# Antibody Fv mutations against a Bradyrhizobium winged helix protein

Target, a winged helix DNA-binding domain-containing protein from Bradyrhizobium (possibly a single domain): MTDNTAPFAHLGLERAIALRWTLRDIKAKRLKLSPVSAGDLNILTELGLIEMRDDVPVLTNAGHAVLD

Starting antibody Fv: VH: EVQLVQSGGGLVKPGGSLRLSCAASGITSSNPSMSWVRQAPGKGLEWVSVIYSSGNTYYADSVKGRFTISRDNSKNTLYLQMNSLRAEDTAVYYCARYGDPYNIFNGFAYWGQGTLVTVSS VL: DIQMTQSPSSLSASVGDRVTITCRASQSIDSFLNWYQQKPGKAPKLLIYAASTLQSGVPSRFSGSGSETEFTLTISSLHPDDFATYYCQQYYSPSSRTFGQGTKVEIK

Computed backbone of the complex, before any changes:
């Protein structure tokens, strides 16, 4: 029931929704137009949903799965 | 309760190598990020490296290319491989970890006891 | 890279004094700042995380405040156990965890 939201299970609903939007912005490479907080980057990195490549965030396979 | 027990320090000549170990004990249901932090004698804390649960690693500029962080999840052990050691690498090295895997932003709540590394001719 | 600057570098105080330590970041770090206490020969101890949240088991005389670039650790009434060195640490970027240079609190 919560497989696509399981990585966020320990976070409040509002925070989980915001992080999903951040993942979408990263996937679409919209960061210059829609800047993301480094706090979100820290959470998403710790959860294994993104990684930093040359200071640019990219989704991992797990990060893509969250958006499906 | 999580305890971090360190080993592997000692005296080494410049250009030499050492591997530090940090064994975690206690029950962990996840593998949150872990870091190495060092402190030169009489100086402040300097972050060295982090490894995330994903396996991704990052390093302070002062150690990039010379140090490698790794871990063996089957042994609950964190490592720091230090190559091309310099006199300025002399420090007490601590391993550190977040307190609650569900509370990602609660800082380094668990620290090892520290391991002295001395790089001297 | 995010640089953290503490002030003062050291201070002398008496038991019962109110002590204030400041940490400045070279760029906004939101509230992603920790405070640690360290005594000689010991590993650091986490006091405060997320700028203002008191770690479990830490006495309520410790408090943190601030956001963005300026942060403050306050000890409302200094105890003998509080003579130590204090460090701030940013965790804003996933690729670094920079510490301030430390503030030594000594007995007057």
């Amino acid at each position: 029931m919560t497989d696509n939201t399981a990585p966020f299970a320990h976070l409040g609903l509002e925070r989980a929704i915001a992080l999903r939007w951040t993942l979408r912005d990263i996937k679409a490479k919209r960061l210059k137009l829609s800047p993301v907080s480094a706090g979100d980057l820290n959470i998403l990195t710790e959860l294994g949903l993104i990684e930093m490549r040359d200071d640019v965030p990219v989704l991992t396979n797990a990060g893509h799965a969250v958006l499906d | 309760e999580v305890q971090l027990v360190q080993s592997g320090g000692g005296l080494v000549k410049p250009g030499g190598s050492l591997r530090l170990s940090c064994a975690a004990s206690g029950i962990t249901s996840s593998n949150p990020s872990m870091s190495w932090v060092r402190q030169a004698p009489g100086k402040g804390l300097e972050w060295v490296s982090v490894i995330y649960s994903s396996g991704n690693t990052y390093y302070a500029d002062s150690v990039k290319g010379r140090f490698t962080i790794s871990r063996d999840n089957s042994k609950n052990t964190l490592y720091l491989q230090m190559n091309s050691l310099r006199a300025e690498d002399t420090a007490v090295y601590y391993c550190a970890r977040y307190g609650d895997p569900y509370n990602i932003f609660n800082g380094f709540a668990y620290w090892g006891q520290g391991t002295l590394v001395t790089v001297s001719s | 890279d995010i640089q953290m600057t503490q002030s003062p570098s050291s201070l002398s105080a008496s038991v019962g004094d109110r002590v204030t330590i400041t940490c400045r970041a070279s760029q906004s770090i939101d509230s992603f700042l920790n405070w640690y206490q360290q005594k000689p020969g010991k590993a650091p101890k986490l006091l405060i995380y997320a700028a203002s949240t008191l770690q479990s088991g830490v006495p309520s005389r410790f408090s943190g405040s601030g956001s963005e670039t300026e942060f403050t650790l306050t000890i409302s009434s200094l105890h003998p156990d509080d003579f130590a060195t204090y460090y701030c640490q940013q965790y804003y970027s996933p690729s670094s965890r920079t510490f301030g240079q430390g503030t030594k609190v000594e007995i007057k």

The site comprised helical target residues R15, A38, G39, L41, N42, I43, T45, E46 and L47, strand residues I50, E51 and M52, and loop residues H10, L11, S37 and G48. Numbering is sequential along each chain, not by an antibody scheme.

Every structure and outcome described here was computed, and none was measured. Each design was compared with the baseline, the best design up to that point. The first baseline was the starting Fv, which could not be placed reliably on the target.

## Heavy-chain Y52A/Y58L

Two CDR-H2 tyrosines, neither with an established target contact, became alanine and leucine. The predicted effect was negative, and the baseline was kept. The pose remained uncertain, and neither loss of an aromatic ring could be singled out as the cause.

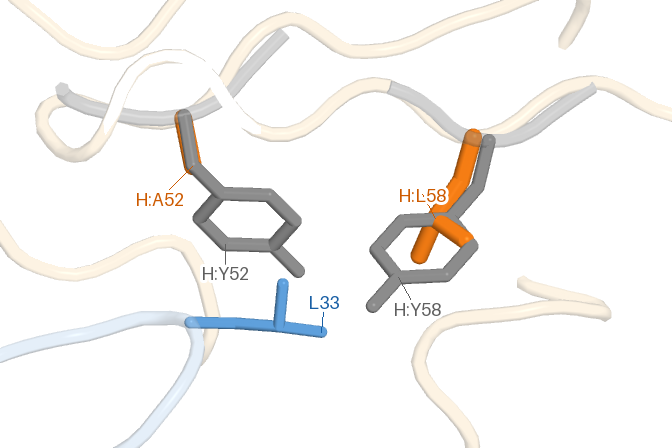
Heavy-chain Y52A/Y58L with target L33, the old binder overlaid on the new pose; in all close-ups, old side chains are gray, new ones orange and target residues blue. The close-ups each come from a single predicted structure, whose polar contacts are dashed; only those that persist from model to model count as bonds in the text.

## Light-chain R97Y

R97 in CDR-L3, with no known partner, was changed to tyrosine. This had a negative predicted effect and was discarded. The mutation removed a positive charge, but no dependable pose showed whether that mattered.

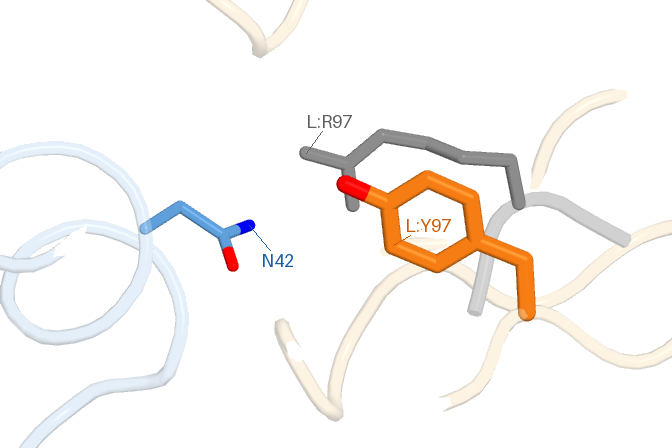
Light-chain R97Y with target N42.

## Heavy-chain Y52L and light-chain Y92F

Leucine replaced Y52 in CDR-H2, and phenylalanine replaced Y92 in CDR-L3; neither tyrosine had defined contacts. The pair was dropped because its predicted effect was negative. Each mutation removed a hydroxyl group, but the binding geometry stayed unresolved.

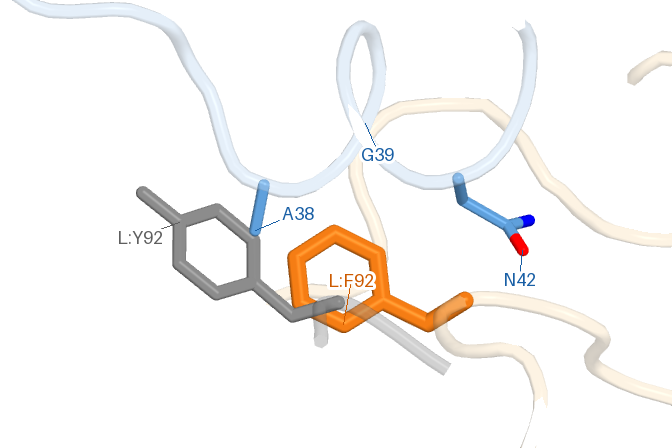
Light-chain Y92F with target A38, G39 and N42.

## Light-chain Y92P/S93H

Adjacent CDR-L3 residues without assigned contacts became proline and histidine. The effect was predicted to be negative, leaving the baseline unchanged. Proline restricts the backbone and histidine adds bulk, but no reliable model implicated either.

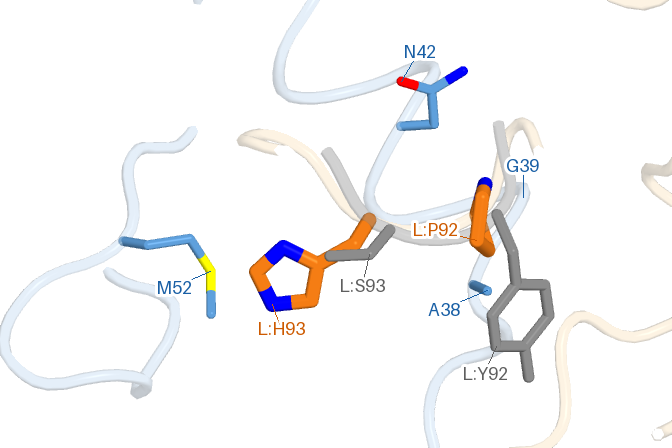
Light-chain Y92P/S93H with target A38, G39, N42 and M52.

## Heavy-chain Y102D and light-chain P94R

This design put an acid in CDR-H3 and a base in CDR-L3, at positions whose partners were unknown. Together they had a negative predicted effect and were not retained. Neither new charge could be located dependably against the target.

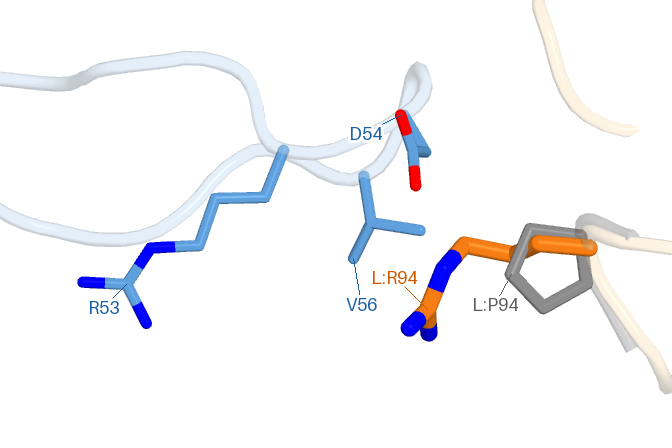
Light-chain P94R with target R53, D54 and V56, the old binder overlaid on the new pose.

## Light-chain F32Q

F32 in CDR-L1, also without defined contacts, became polar glutamine. The predicted effect was about neutral, and the baseline stood. With both poses uncertain, this tolerance said little about the position.

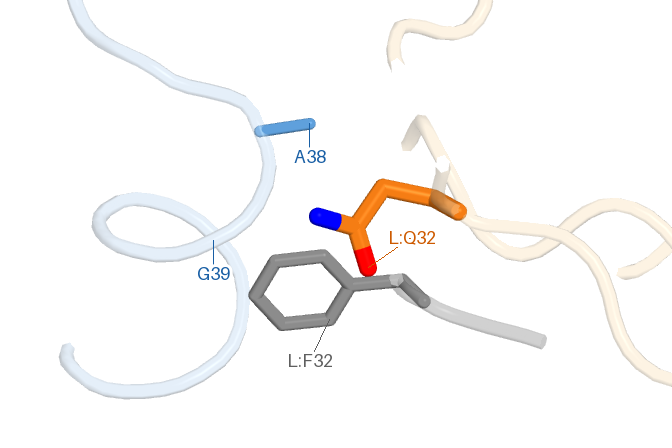
Light-chain F32Q with target A38 and G39.

## Heavy-chain Y52L

The CDR-H2 leucine was tested alone, replacing a tyrosine that still had no assigned partner. Its predicted effect was negative, and it was set aside. No settled pose emerged, but every design lacking Y52 had fared worse, suggesting a preference for tyrosine.

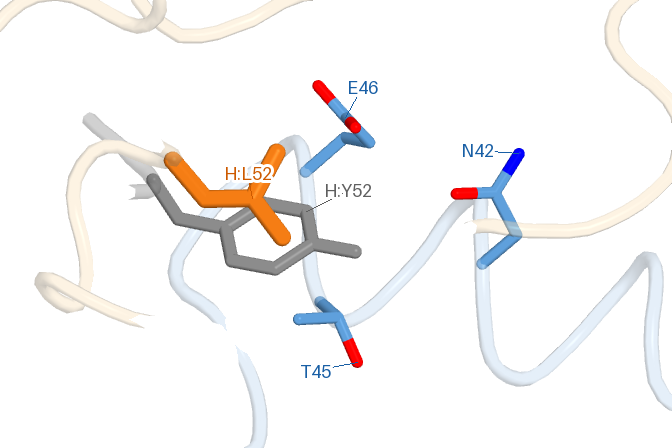
Heavy-chain Y52L with target N42, T45 and E46.

## Light-chain P94K

Lysine replaced P94 in CDR-L3, whose contacts were undefined. A negative effect was predicted, so proline stayed. Both designs with a long basic residue here had lost ground, perhaps because proline shaped the loop, although the unresolved pose could not confirm this.

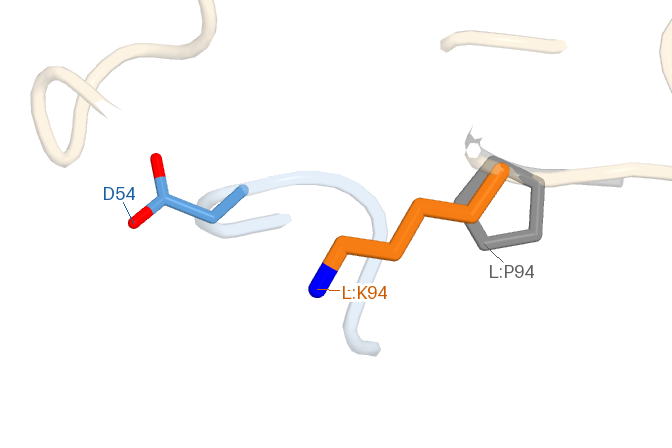
Light-chain P94K with target D54, the old binder overlaid on the new pose.

## Heavy-chain Y58A

Y58 in CDR-H2, with no established contact, was cut back to alanine. The predicted effect was negative, and the starting Fv remained the baseline. No trustworthy contacts were available to explain the result.

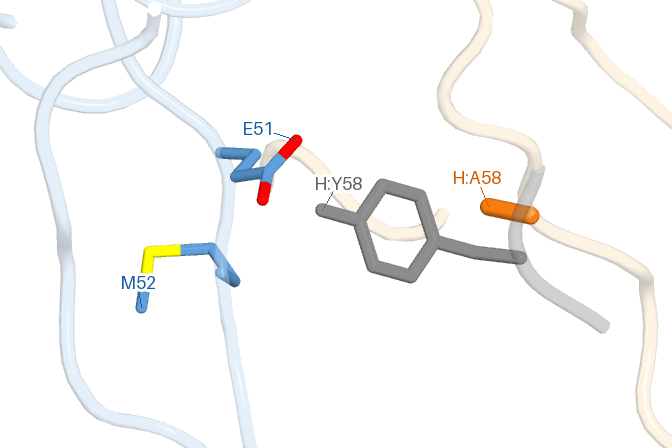
Heavy-chain Y58A with target E51 and M52.

## Heavy-chain Y98R/I104P

Two CDR-H3 residues without known partners became arginine and proline. The predicted effect was strongly positive, and this design became the baseline.

The Fv now adopted a defined pose. Heavy-chain R98 lay against target E46, forming a salt bridge with its side chain and a hydrogen bond to its backbone. Heavy-chain P104 rested on target I43 and L47. Arginine plausibly anchored the loop at the acidic residue, while proline may have stiffened it and covered neighbouring nonpolar surface. Neither mutation was tested alone, so the gain belonged to the pair.

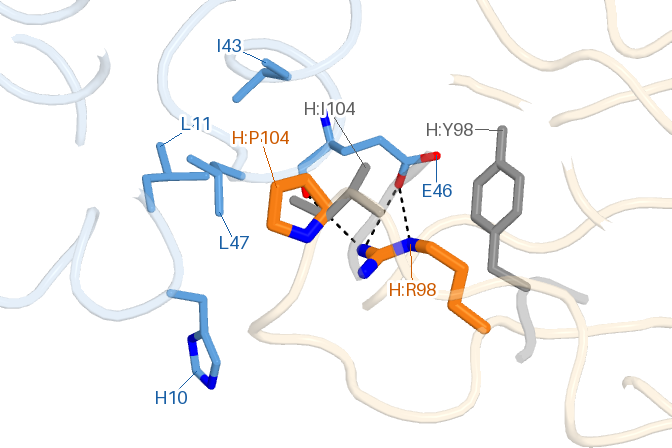
Heavy-chain Y98R/I104P with target H10, L11, I43, E46 and L47.

## Heavy-chain N103Y

N103 in CDR-H3, which sat against target H10, was enlarged to tyrosine. The predicted effect was negative, and asparagine was kept.

The tyrosine made no consistent target contact. Light-chain R97 gained a hydrogen bond to target N42, but heavy-chain N56 lost its hydrogen bond to the target M52 backbone. Heavy-chain R98 and P104 also lost their packing against target E46 and I43, respectively. The ring probably did not fit the space used by asparagine and shifted the interface.

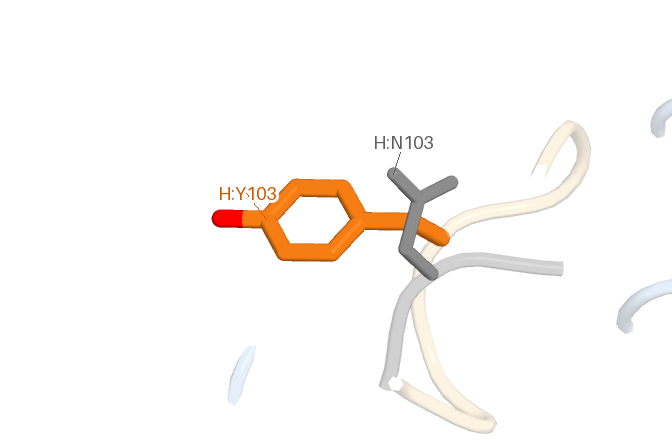
Heavy-chain N103Y, with the old binder overlaid on the new pose.

## Light-chain D30E

D30 in CDR-L1, which formed a salt bridge with target R15, was lengthened to glutamate. This had a positive predicted effect and was carried into the baseline.

E30 made the same salt bridge, so the contacts alone did not explain the gain. The extra methylene may have let the carboxylate reach the arginine more comfortably.

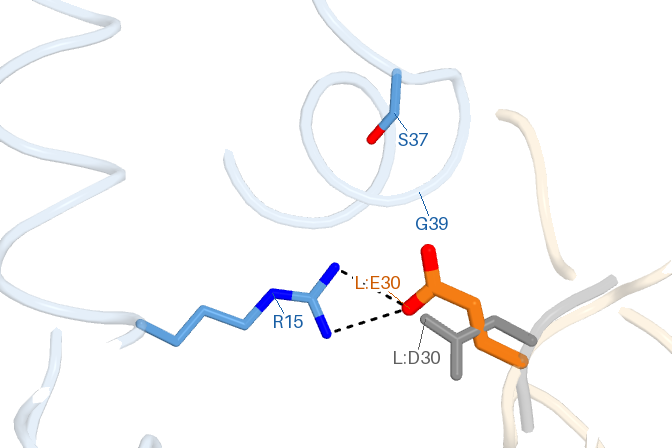
Light-chain D30E with target R15, S37 and G39.

## Heavy-chain S54R/F105T

S54 in CDR-H2, which only grazed target I50 and E51, became arginine. F105 in CDR-H3, which covered target L11 and I43, became threonine. The combined predicted effect was negative, and neither mutation was kept.

R54 lay against target G48 and T60, while T105 retained target I43 but lost L11. Heavy-chain N56 lost its packing and backbone hydrogen bond with target M52, and heavy-chain R98 lost its hydrogen bond to the target E46 backbone. In exchange, heavy-chain S33 and P104 gained contacts with target E46, and light-chain E30 hydrogen-bonded to target S37. Reduced nonpolar coverage, a displaced CDR-H2 or both could have accounted for the decline.

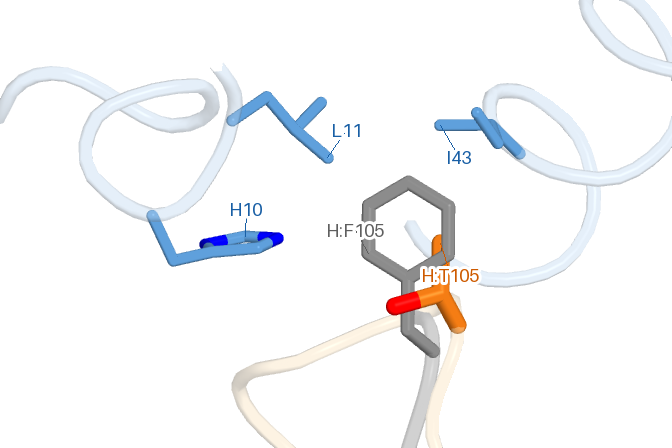
Heavy-chain F105T with target H10, L11 and I43.

## Heavy-chain S54A and light-chain Y92F

Alanine replaced heavy-chain S54, at the fringe of target I50 and E51. Phenylalanine replaced light-chain Y92, which lay over target A38 and G39. The predicted effect was strongly negative, so the baseline was unchanged.

F92 kept the same packing partners, and A54 only brushed target T60. Heavy-chain Y102 and P104 gained packing against target H10 and E46, respectively. However, heavy-chain N56 again lost its hold on target M52, and heavy-chain R98 its hydrogen bond to the target E46 backbone. These losses accompanied both replacements of S54, hinting that serine helped position CDR-H2. Neither replacement was isolated, however, and Y92F had also appeared in an earlier unfavorable design.

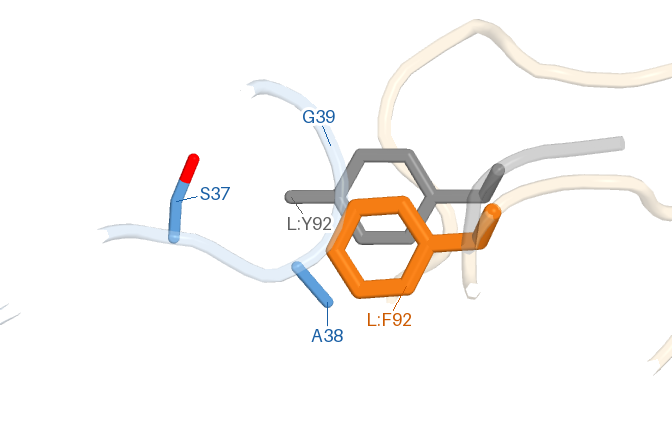
Light-chain Y92F with target S37, A38 and G39.

## Heavy-chain F105L

F105 in CDR-H3, in contact with target L11 and I43, was changed to leucine. The predicted effect was positive, making this the new baseline.

L105 kept both partners, and light-chain F32 gained packing against target R15. Leucine may have fitted this aliphatic patch better than a rigid ring while still reaching L11, which threonine had not done in its paired design.

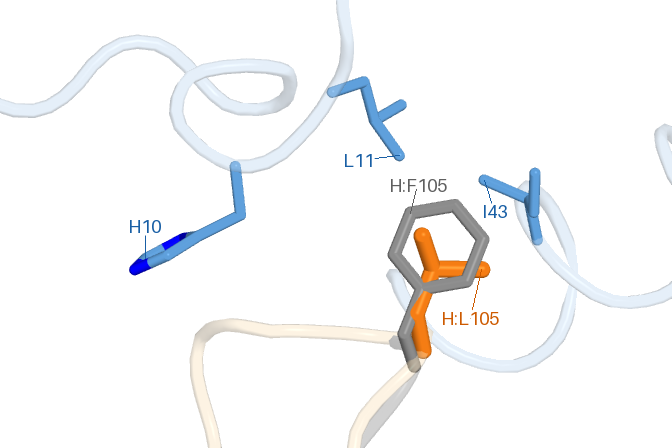
Heavy-chain F105L with target H10, L11 and I43.

## The final design and what the predictions favor

The best design carried heavy-chain Y98R/I104P/F105L and light-chain D30E. Its predicted effect relative to the start was strongly positive, and its interface was modelled with confidence.

Final sequence: VH: EVQLVQSGGGLVKPGGSLRLSCAASGITSSNPSMSWVRQAPGKGLEWVSVIYSSGNTYYADSVKGRFTISRDNSKNTLYLQMNSLRAEDTAVYYCARRGDPYNPLNGFAYWGQGTLVTVSS VL: DIQMTQSPSSLSASVGDRVTITCRASQSIESFLNWYQQKPGKAPKLLIYAASTLQSGVPSRFSGSGSETEFTLTISSLHPDDFATYYCQQYYSPSSRTFGQGTKVEIK

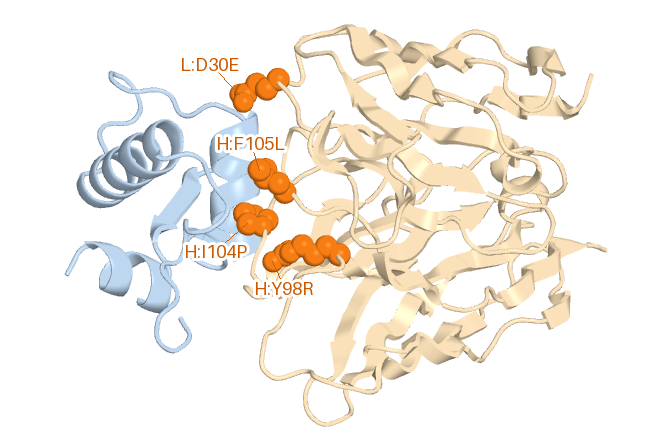
The whole final complex, with the target pale blue, the binder pale orange and side chains that differ from the start as orange spheres.

The predictions favored basic and polar groups around target E46, which formed salt bridges with heavy-chain R98 and light-chain R97 and a hydrogen bond with heavy-chain S33. Target L11, I43 and L47 suited compact nonpolar side chains, supplied by heavy-chain P104 and L105. Opposite target R15, glutamate was preferred to aspartate at light-chain position 30.

Unchanged residues completed the modelled interface. Heavy-chain Y52 lay against target T45 and E46, heavy-chain N56 hydrogen-bonded to the target M52 backbone, and heavy-chain D100, Y102 and N103 engaged target H10. In the light chain, F32 covered target R15, G39 and I43, the Y91 and Y92 backbones hydrogen-bonded to target N42 and G39, respectively, and P94 met target L41, N42 and T45.

The predictions disfavored tyrosine at heavy-chain 103, losing the ring at heavy-chain 52 or 58, and replacing light-chain P94 with a basic residue or light-chain R97 with tyrosine, although all but the first were judged without a reliable pose. Paired mutations gave more tentative support for keeping heavy-chain S54 and light-chain Y92, and for avoiding a small polar residue at heavy-chain 105.